# Mutating a nanobody against an archaeal Roadblock/LAMTOR2 domain-containing protein

The target, a Roadblock/LAMTOR2 domain-containing protein: MKPFFQEFCDKVITLDKSIRFAGIADEDGKLMATAERKGLKPLLNPEERAQYAITAATRQYTRLRWEYLLGRINYAMSHYAKLIRATIPIADENSRLSYVLLLSFDVDGENVHNVIMKKIIPLVRKNMGKFLEEHTRTNP

The starting nanobody, numbered sequentially like the target: EVQLVESGGGLVQAGESLRLSCAASGSTSGIVWMGWYRQPPGKQREGVAAINHLDKTYYAESVKGRFAISKANAKNTVYLQMNSLRPEDTAVYYCKVSDVYDDYWGQGTQVTVSS

The predicted pose of the binder on its target:
């Protein structure tokens, strides 16, 4: 059992009522854990969720290449008519991707930027050591 | 701040059962995760079983079907029922509870399973 990823996703889902989904994918887009708001029926089926995770992980590489100049990326967001998605790359000090945190929010969620920056990002940063340990353990 | 009291460990023969208890006190309203971890001799600590605030349970493959986690919310207590114990289950068992930002660990209880 790899309880860290599931525990982390469970924590994220409790941070704000606007959060619909939290997931952790590795650098290849393999889902390590997911959590959903209680009682929510997902908009994506399992195959669609897997395709999204691959795409989300892939997109981080083009963003991470600018960190040497712009500093650490916090998040990227896509605002759809039916929901808001966000991704937070989890990368080492050399901007190499280890995981990506996948998020979705209600489209009418209040101040999603502040939820991410003031609640979710601090939790991610507090756990950076654990993420990097887990990645080293599986990719020696 | 959360304080944990673990109990129920000991020495048993292979095939026997033990029940571990972990009672949480203090600022317990924000707990989102409760679990049992173990450290076998000379090895790193590993997850055994966990239960979240929605009563979803998680188990290590090595203990599925033999161990059961449960909780009593009114007592802020998590239990680990360990059946069909094997010598490889020998370890110090730790209770962990977590709120969103902080982890709280018990001091550990020894479980020794002799052949």
């Amino acid at each position: 059992m790899k309880p860290f990823f599931q525990e982390f996703c469970d924590k994220v889902i409790t941070l704000d009522k606007s959060i619909r989904f939290a997931g952790i994918a590795d650098e290849d887009g393999k889902l390590m854990a997911t959590a959903e708001r209680k009682g929510l029926k997902p908009l994506l089926n399992p195959e669609e969720r897997a395709q999204y995770a691959i795409t989300a992980a892939t997109r981080q590489y083009t963003r991470l290449r600018w960190e040497y100049l712009l500093g650490r990326i916090n998040y990227a967001m896509s605002h759809y008519a039916k929901l808001i998605r966000a991704t937070i790359p989890i990368a080492d000090e050399n901007s190499r991707l280890s995981y990506v945190l996948l998020l979705s929010f209600d489209v009418d969620g209040e101040n999603v930027h502040n939820v991410i920056m003031k609640k979710i990002i601090p939790l991610v940063r507090k756990n950076m050591g654990k993420f990097l340990e887990e990645h080293t353990r599986t990719n020696p | 701040e959360v304080q944990l009291v673990e109990s129920g460990g000991g020495l048993v023969q292979a095939g026997e059962s033990l029940r571990l208890s972990c009672a949480a006190s203090g600022s317990t309203s924000g707990i989102v995760w409760m679990g049992w971890y173990r450290q076998p001799p000379g090895k790193q600590r590993e997850g055994v079983a966990a239960i979240n605030h929605l009563d979803k349970t998680y188990y290590a493959e090595s203990v599925k079907g033999r161990f059961a986690i449960s909780k009593a919310n009114a007592k802020n207590t998590v239990y680990l029922q360990m059946n069909s114990l094997r010598p490889e289950d020998t370890a110090v068992y730790y209770c962990k509870v977590s709120d969103v930002y902080d982890d709280y660990w018990g001091q550990g209880t020894q479980v020794t399973v002799s052949s």

All structures and binding effects here were computed, and none has been checked by experiment.

## Leu54 to Tyr

Leu54, in the nanobody's CDR2, rested against the target's Lys38. With tyrosine, predicted binding was essentially flat, so the starting design remained the incumbent. The ring met the same lysine and found no new partner.

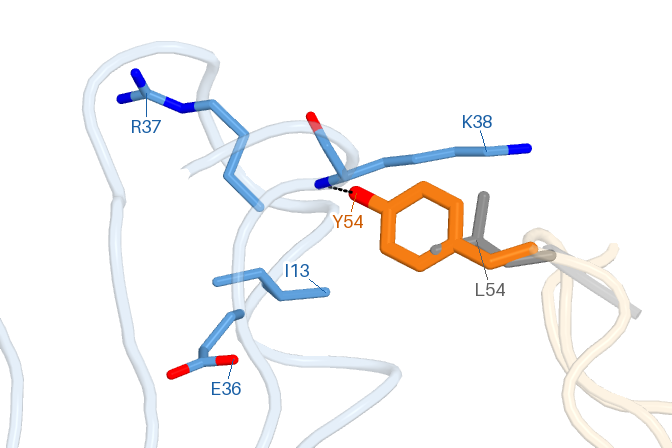
Leu54 to Tyr near target Glu36 and Lys38, with the old side chain gray, the new orange and target residues blue. Here and below, any dashes link polar atoms that lie close in one sampled model; the text follows the consensus of the predictions, so the two can differ.

## Tyr58 to Thr

Tyr58 of CDR2 lay against target Gln6. The threonine variant was predicted to be a far weaker binder than the incumbent. It could not be placed reliably, perhaps because threonine is too short to replace the ring's contact.

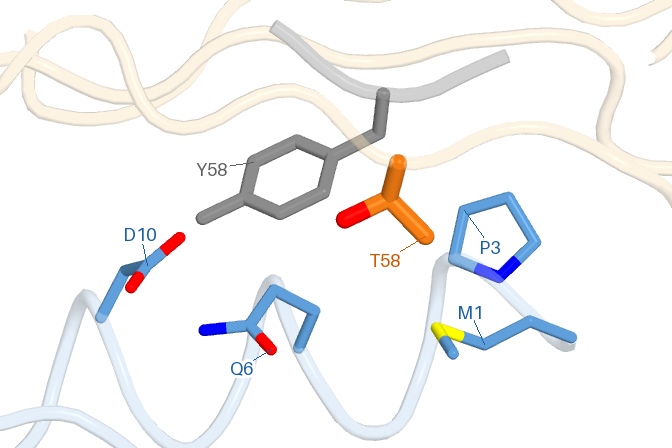
Tyr58 to Thr near target Pro3, Gln6 and Asp10.

## Tyr59 to Phe

The neighboring Tyr59 only grazed target Met1. Phenylalanine had no appreciable effect on modeled binding and was not kept. It brushed Met1 just as lightly, suggesting that the hydroxyl contributed little.

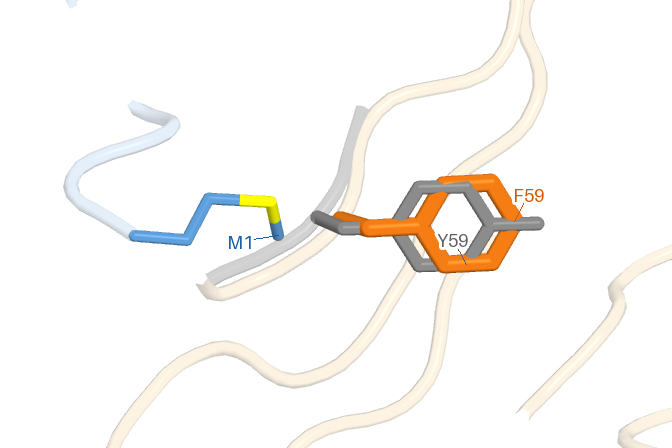
Tyr59 to Phe near target Met1.

## Val32 to Gln

Val32 of CDR1 sat against target Lys11 and Thr14. With glutamine, predicted binding was sharply down. No dependable pose emerged; a longer, polar side chain may fit poorly so close to the target helix.

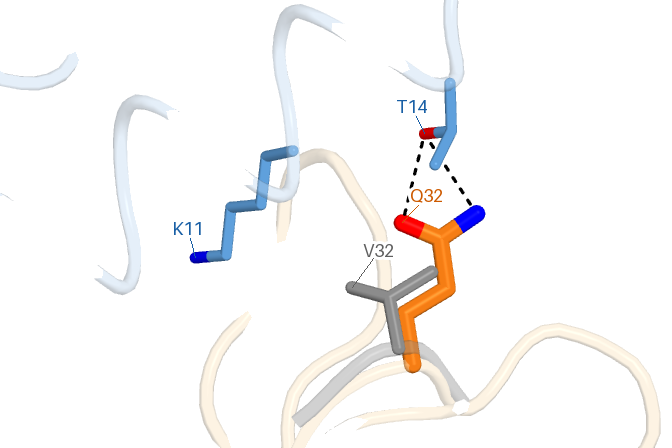
Val32 to Gln near target Lys11 and Thr14.

## Tyr58 to Leu

Leucine replaced the Tyr58 ring that leaned on target Gln6. This variant was computed to bind much more weakly, and its placement was uncertain. Taken with threonine, it suggested a need for tyrosine's flat face or reach, which hydrophobicity alone could not supply.

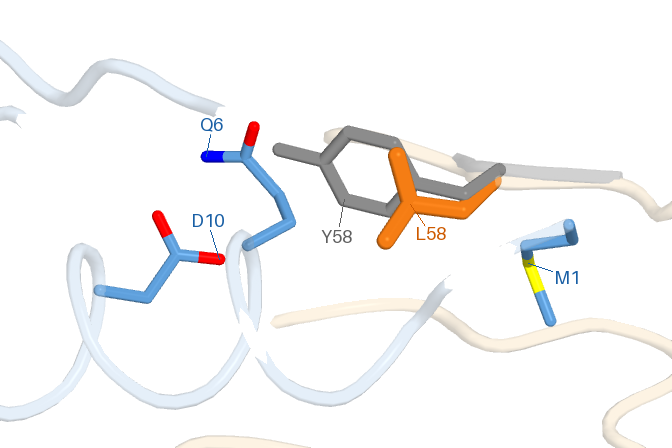
Tyr58 to Leu, overlaid on the incumbent's pose, near target Gln6 and Asp10.

## His53 to Tyr

His53 of CDR2 touched target Thr14. Tyrosine was favorable for predicted binding, and this variant became the incumbent. The larger ring spanned target Asp10, Ile13 and Thr14, and that wider coverage of the helix probably explained the gain. Elsewhere, binder Val32 picked up target Asp10 and binder Tyr101 picked up target Leu15, while binder Asn52 lost its packing against Asp10.

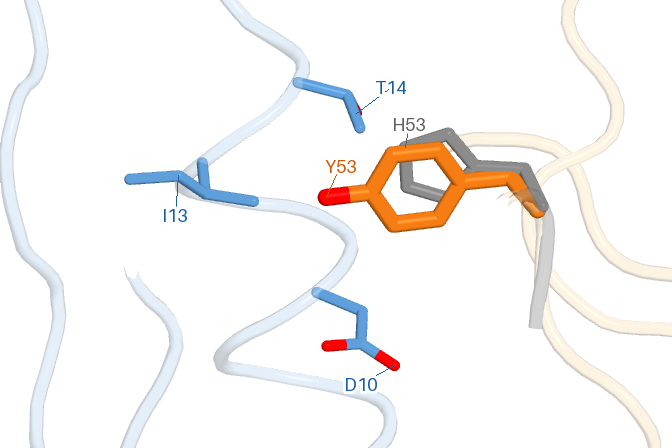
His53 to Tyr near target Asp10, Ile13 and Thr14.

## Val100 to Tyr

Val100 of CDR3 nestled against target Leu15 and Leu123. The prediction for tyrosine was that binding went down. The ring kept Leu15 but lost Leu123, as though too bulky to settle against both leucines.

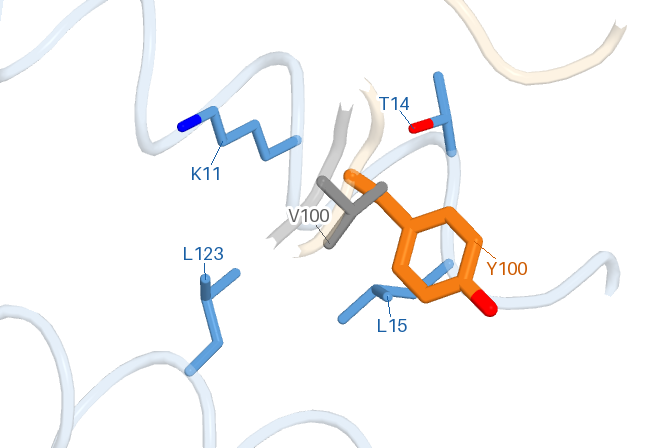
Val100 to Tyr near target Leu15 and Leu123.

## Tyr53 to Asn, Tyr59 to Phe and Val100 to Gln

Tyr53 had covered target Asp10, Ile13 and Thr14, Tyr59 had grazed Met1, and Val100 had met Leu15 and Leu123. With asparagine, phenylalanine and glutamine respectively, the variant was modeled as a far weaker binder.

Asn53 scarcely reached target Thr14, and Phe59 had no consistent partner. Gln100 gave up target Leu123 but kept Leu15 and hydrogen-bonded to Thr14. Losing the ring at 53 seemed the likeliest cause, though the mutations were not separated.

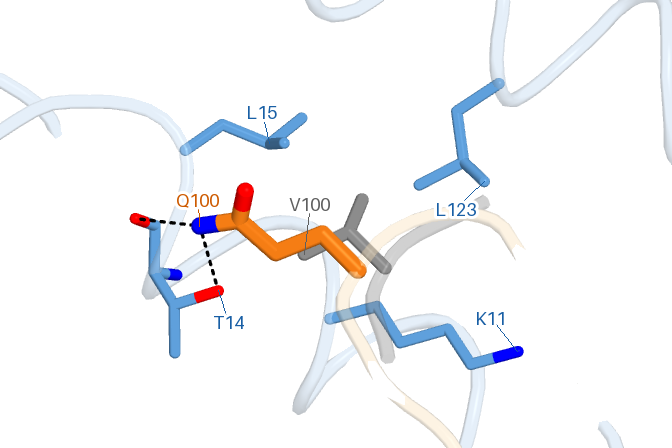
Val100 to Gln near target Thr14, Leu15 and Leu123.

## Trp33 to Thr, Tyr53 to Lys and Tyr59 to Val

Trp33 of CDR1 stretched across target Pro3, Gln6, Glu7 and Asp10, Tyr53 continued along to Thr14, and Tyr59 skimmed Met1. Substituting threonine, lysine and valine was strongly unfavorable in the prediction. The complex had no trustworthy arrangement, plausibly because two broad aromatic surfaces disappeared together.

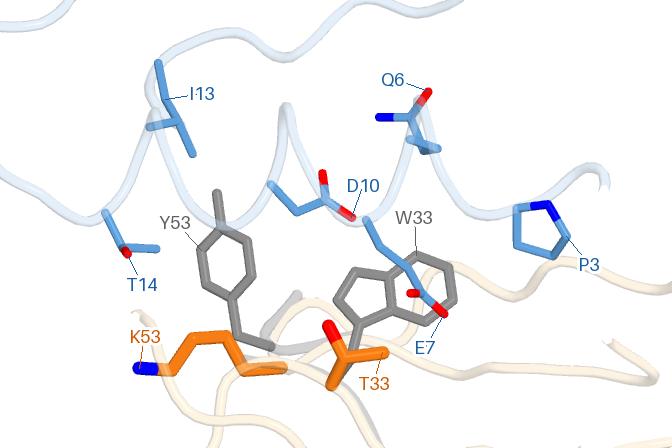
Trp33 to Thr and Tyr53 to Lys near target Gln6, Glu7, Asp10 and Thr14.

## Tyr53 to Lys

Here lysine alone replaced the ring lying over target Asp10, Ile13 and Thr14. Predicted binding fell steeply. Lys53 made no lasting contact, even with the oppositely charged Asp10, and the contacts that binder Val32 and Tyr101 had gained alongside Tyr53 vanished. This spot apparently rewarded packing more than complementary charge.

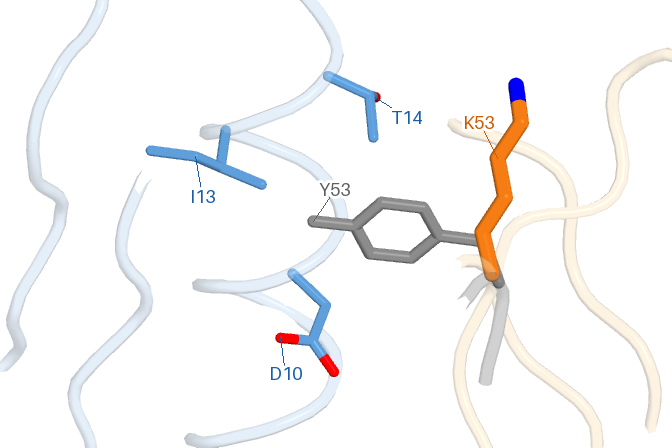
Tyr53 to Lys near target Asp10, Ile13 and Thr14.

## Tyr101 to Asp

Tyr101 of CDR3 lay among target Leu15, Pro122 and Leu123 and hydrogen-bonded to the Lys119 backbone. The aspartate variant was expected to bind more weakly than the incumbent. Asp101 made only a backbone hydrogen bond to target Lys126, and binder Val100 lost target Leu123. Despite the nearby lysines, a small carboxylate probably suited this hydrophobic patch poorly.

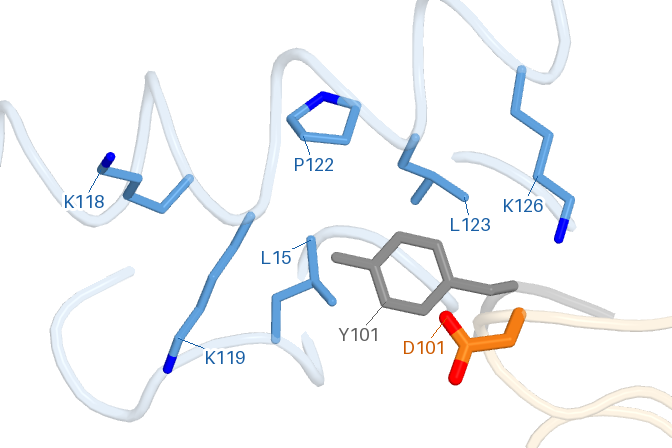
Tyr101 to Asp near target Leu15, Lys119, Leu123 and Lys126.

## Asp103 to Glu

Asp103 of CDR3 formed salt bridges with target Lys11 and Lys130 but sat near the like-charged Glu7. Glutamate was favorable for computed binding and was carried forward. It kept only the Lys130 bridge and was clear of Glu7, while binder Tyr53 lost target Ile13. Relief of repulsion may have outweighed the lost contacts.

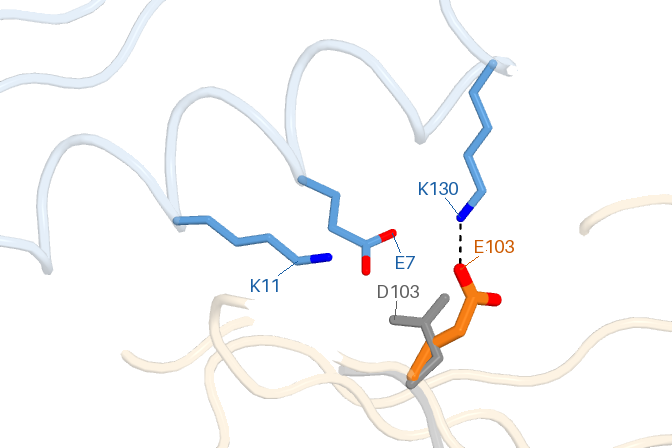
Asp103 to Glu near target Glu7, Lys11 and Lys130.

## Asn52 to Arg, Tyr53 to Thr and Tyr58 to Thr

In CDR2, Asn52 hydrogen-bonded to target Asp10, Tyr53 covered Asp10 and Thr14, and Tyr58 met Gln6. With arginine and two threonines, predicted binding was far down, and no convincing pose was found. Thr58 had been damaging by itself and might have sufficed, leaving the arginine's effect unknown.

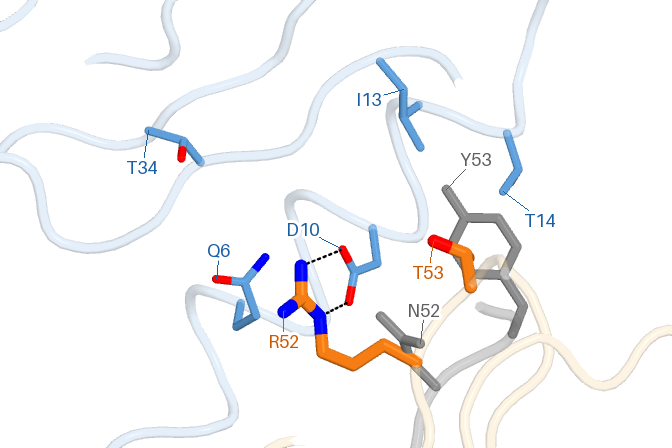
Asn52 to Arg and Tyr53 to Thr near target Gln6, Asp10 and Thr14.

## Asp99 to Tyr, Val100 to Gln and Glu103 to Asp

In CDR3, Asp99 brushed target Lys11, Val100 contacted Leu15 and Leu123, and Glu103 paired with Lys130. With tyrosine, glutamine and aspartate, the variant was predicted to be a stronger binder and became the incumbent.

Gln100 hydrogen-bonded to both the backbone and side chain of target Thr14, keeping Leu15 but not Leu123. Tyr99 hardly reached target Lys11, and Asp103 regained its bridge to that lysine, again close to Glu7. Binder Tyr101 lost target Pro122. The glutamine's amide offered the most visible explanation, but no variant isolated it, and the same bonds had not rescued the one carrying Asn53.

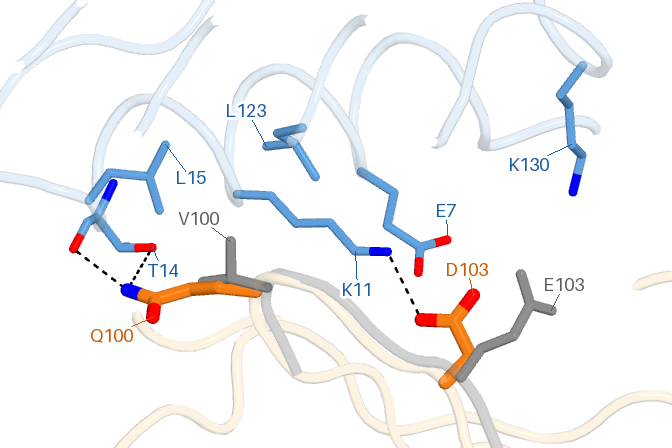
Val100 to Gln and Glu103 to Asp near target Glu7, Lys11, Thr14 and Leu15.

## Val32 to Thr, Tyr53 to Ala and Tyr101 to His

Val32 touched target Asp10 and Lys11, Tyr53 spanned Asp10, Ile13 and Thr14, and Tyr101 engaged Leu15, Leu123 and the Lys119 backbone. Threonine, alanine and histidine together were highly unfavorable for modeled binding. The nanobody's position was left unresolved, possibly because all three loops lost nonpolar surface at once.

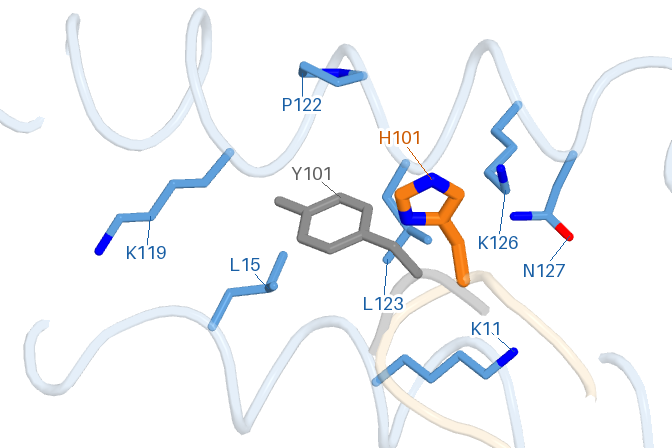
Tyr101 to His, overlaid on the incumbent's pose, near target Leu15, Lys119 and Leu123.

## Leu54 to Tyr, alongside Tyr53

Leu54 still rested on target Lys38. With tyrosine in this background, predicted binding was down. Tyr54 kept the lysine and framework Tyr37 gained target Pro3, but target Asp10 lost its hydrogen bond from binder Trp33 and its contact with Tyr53. The mutation had been neutral beside His53, so adjacent tyrosines may have interfered with each other.

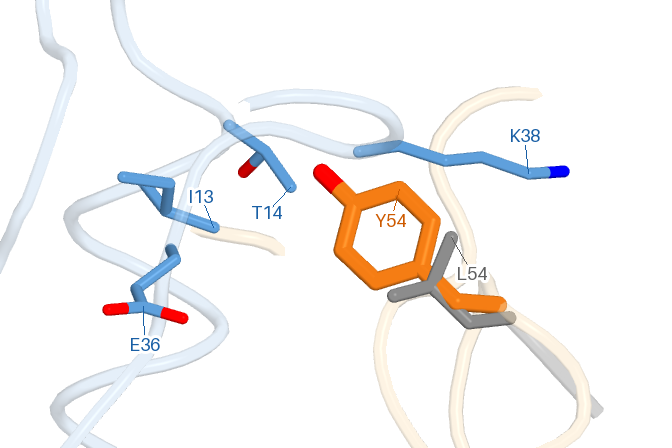
Leu54 to Tyr near target Ile13, Glu36 and Lys38.

## Ser98 to His

Ser98 of CDR3 hydrogen-bonded to target Glu7. The histidine variant was computed to be a much weaker binder. His98 kept a hydrogen bond and pressed against Glu7, but binder Lys96 lost its salt bridge to that glutamate and binder Tyr58 lost target Gln6. The ring probably crowded a polar network that serine fitted neatly.

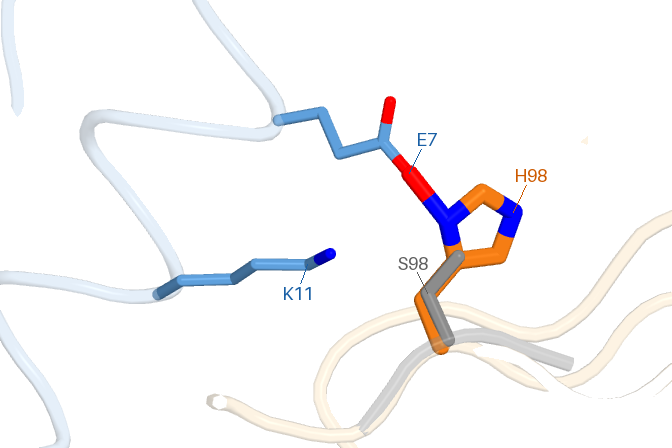
Ser98 to His near target Glu7 and Lys11.

## The final design: His53 to Tyr, Asp99 to Tyr and Val100 to Gln

The best design carried these three mutations, with position 103 back at aspartate. It was predicted to bind far better than the start, and its interface was modeled with confidence.

Its sequence: EVQLVESGGGLVQAGESLRLSCAASGSTSGIVWMGWYRQPPGKQREGVAAINYLDKTYYAESVKGRFAISKANAKNTVYLQMNSLRPEDTAVYYCKVSYQYDDYWGQGTQVTVSS

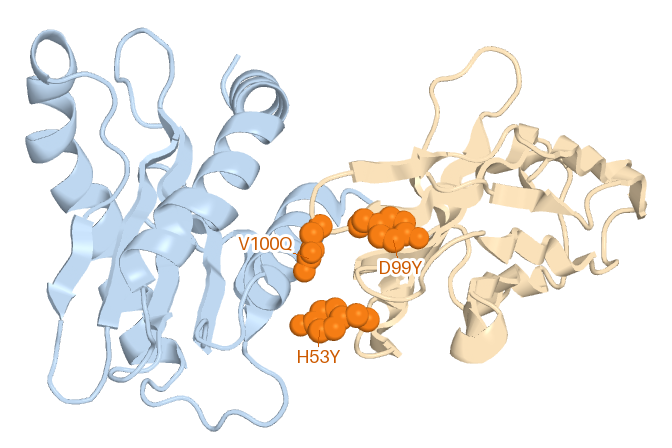
The final complex, with the target pale blue, the nanobody pale orange and the mutated side chains as orange spheres.

## What this target wants from a binder

The predictions favored aromatic side chains along the target's first helix: Tyr53 over Asp10, Ile13 and Thr14, Tyr58 against Gln6, and probably Trp33, which was never mutated alone. They also favored Tyr101 on the target's Leu15 and Leu123 patch, and compact residues at binder positions 32 and 98.

Polar contacts completed the modeled interface, with binder Asn52 on target Asp10, Lys96 and Ser98 on target Glu7, and Asp102 and Asp103 on target Lys126 and Lys11 respectively. Either acid served at 103, depending on background. Gln100, bonded to target Thr14, was favored in company with Tyr99 and Asp103.

The predictions argued against removing the rings at 53, 58 or 101, adding bulk at 32 or 98, and placing tyrosine at 100, or at 54 beside Tyr53. Trading a well-seated ring for a charge was disfavored even with an opposite charge nearby on the target.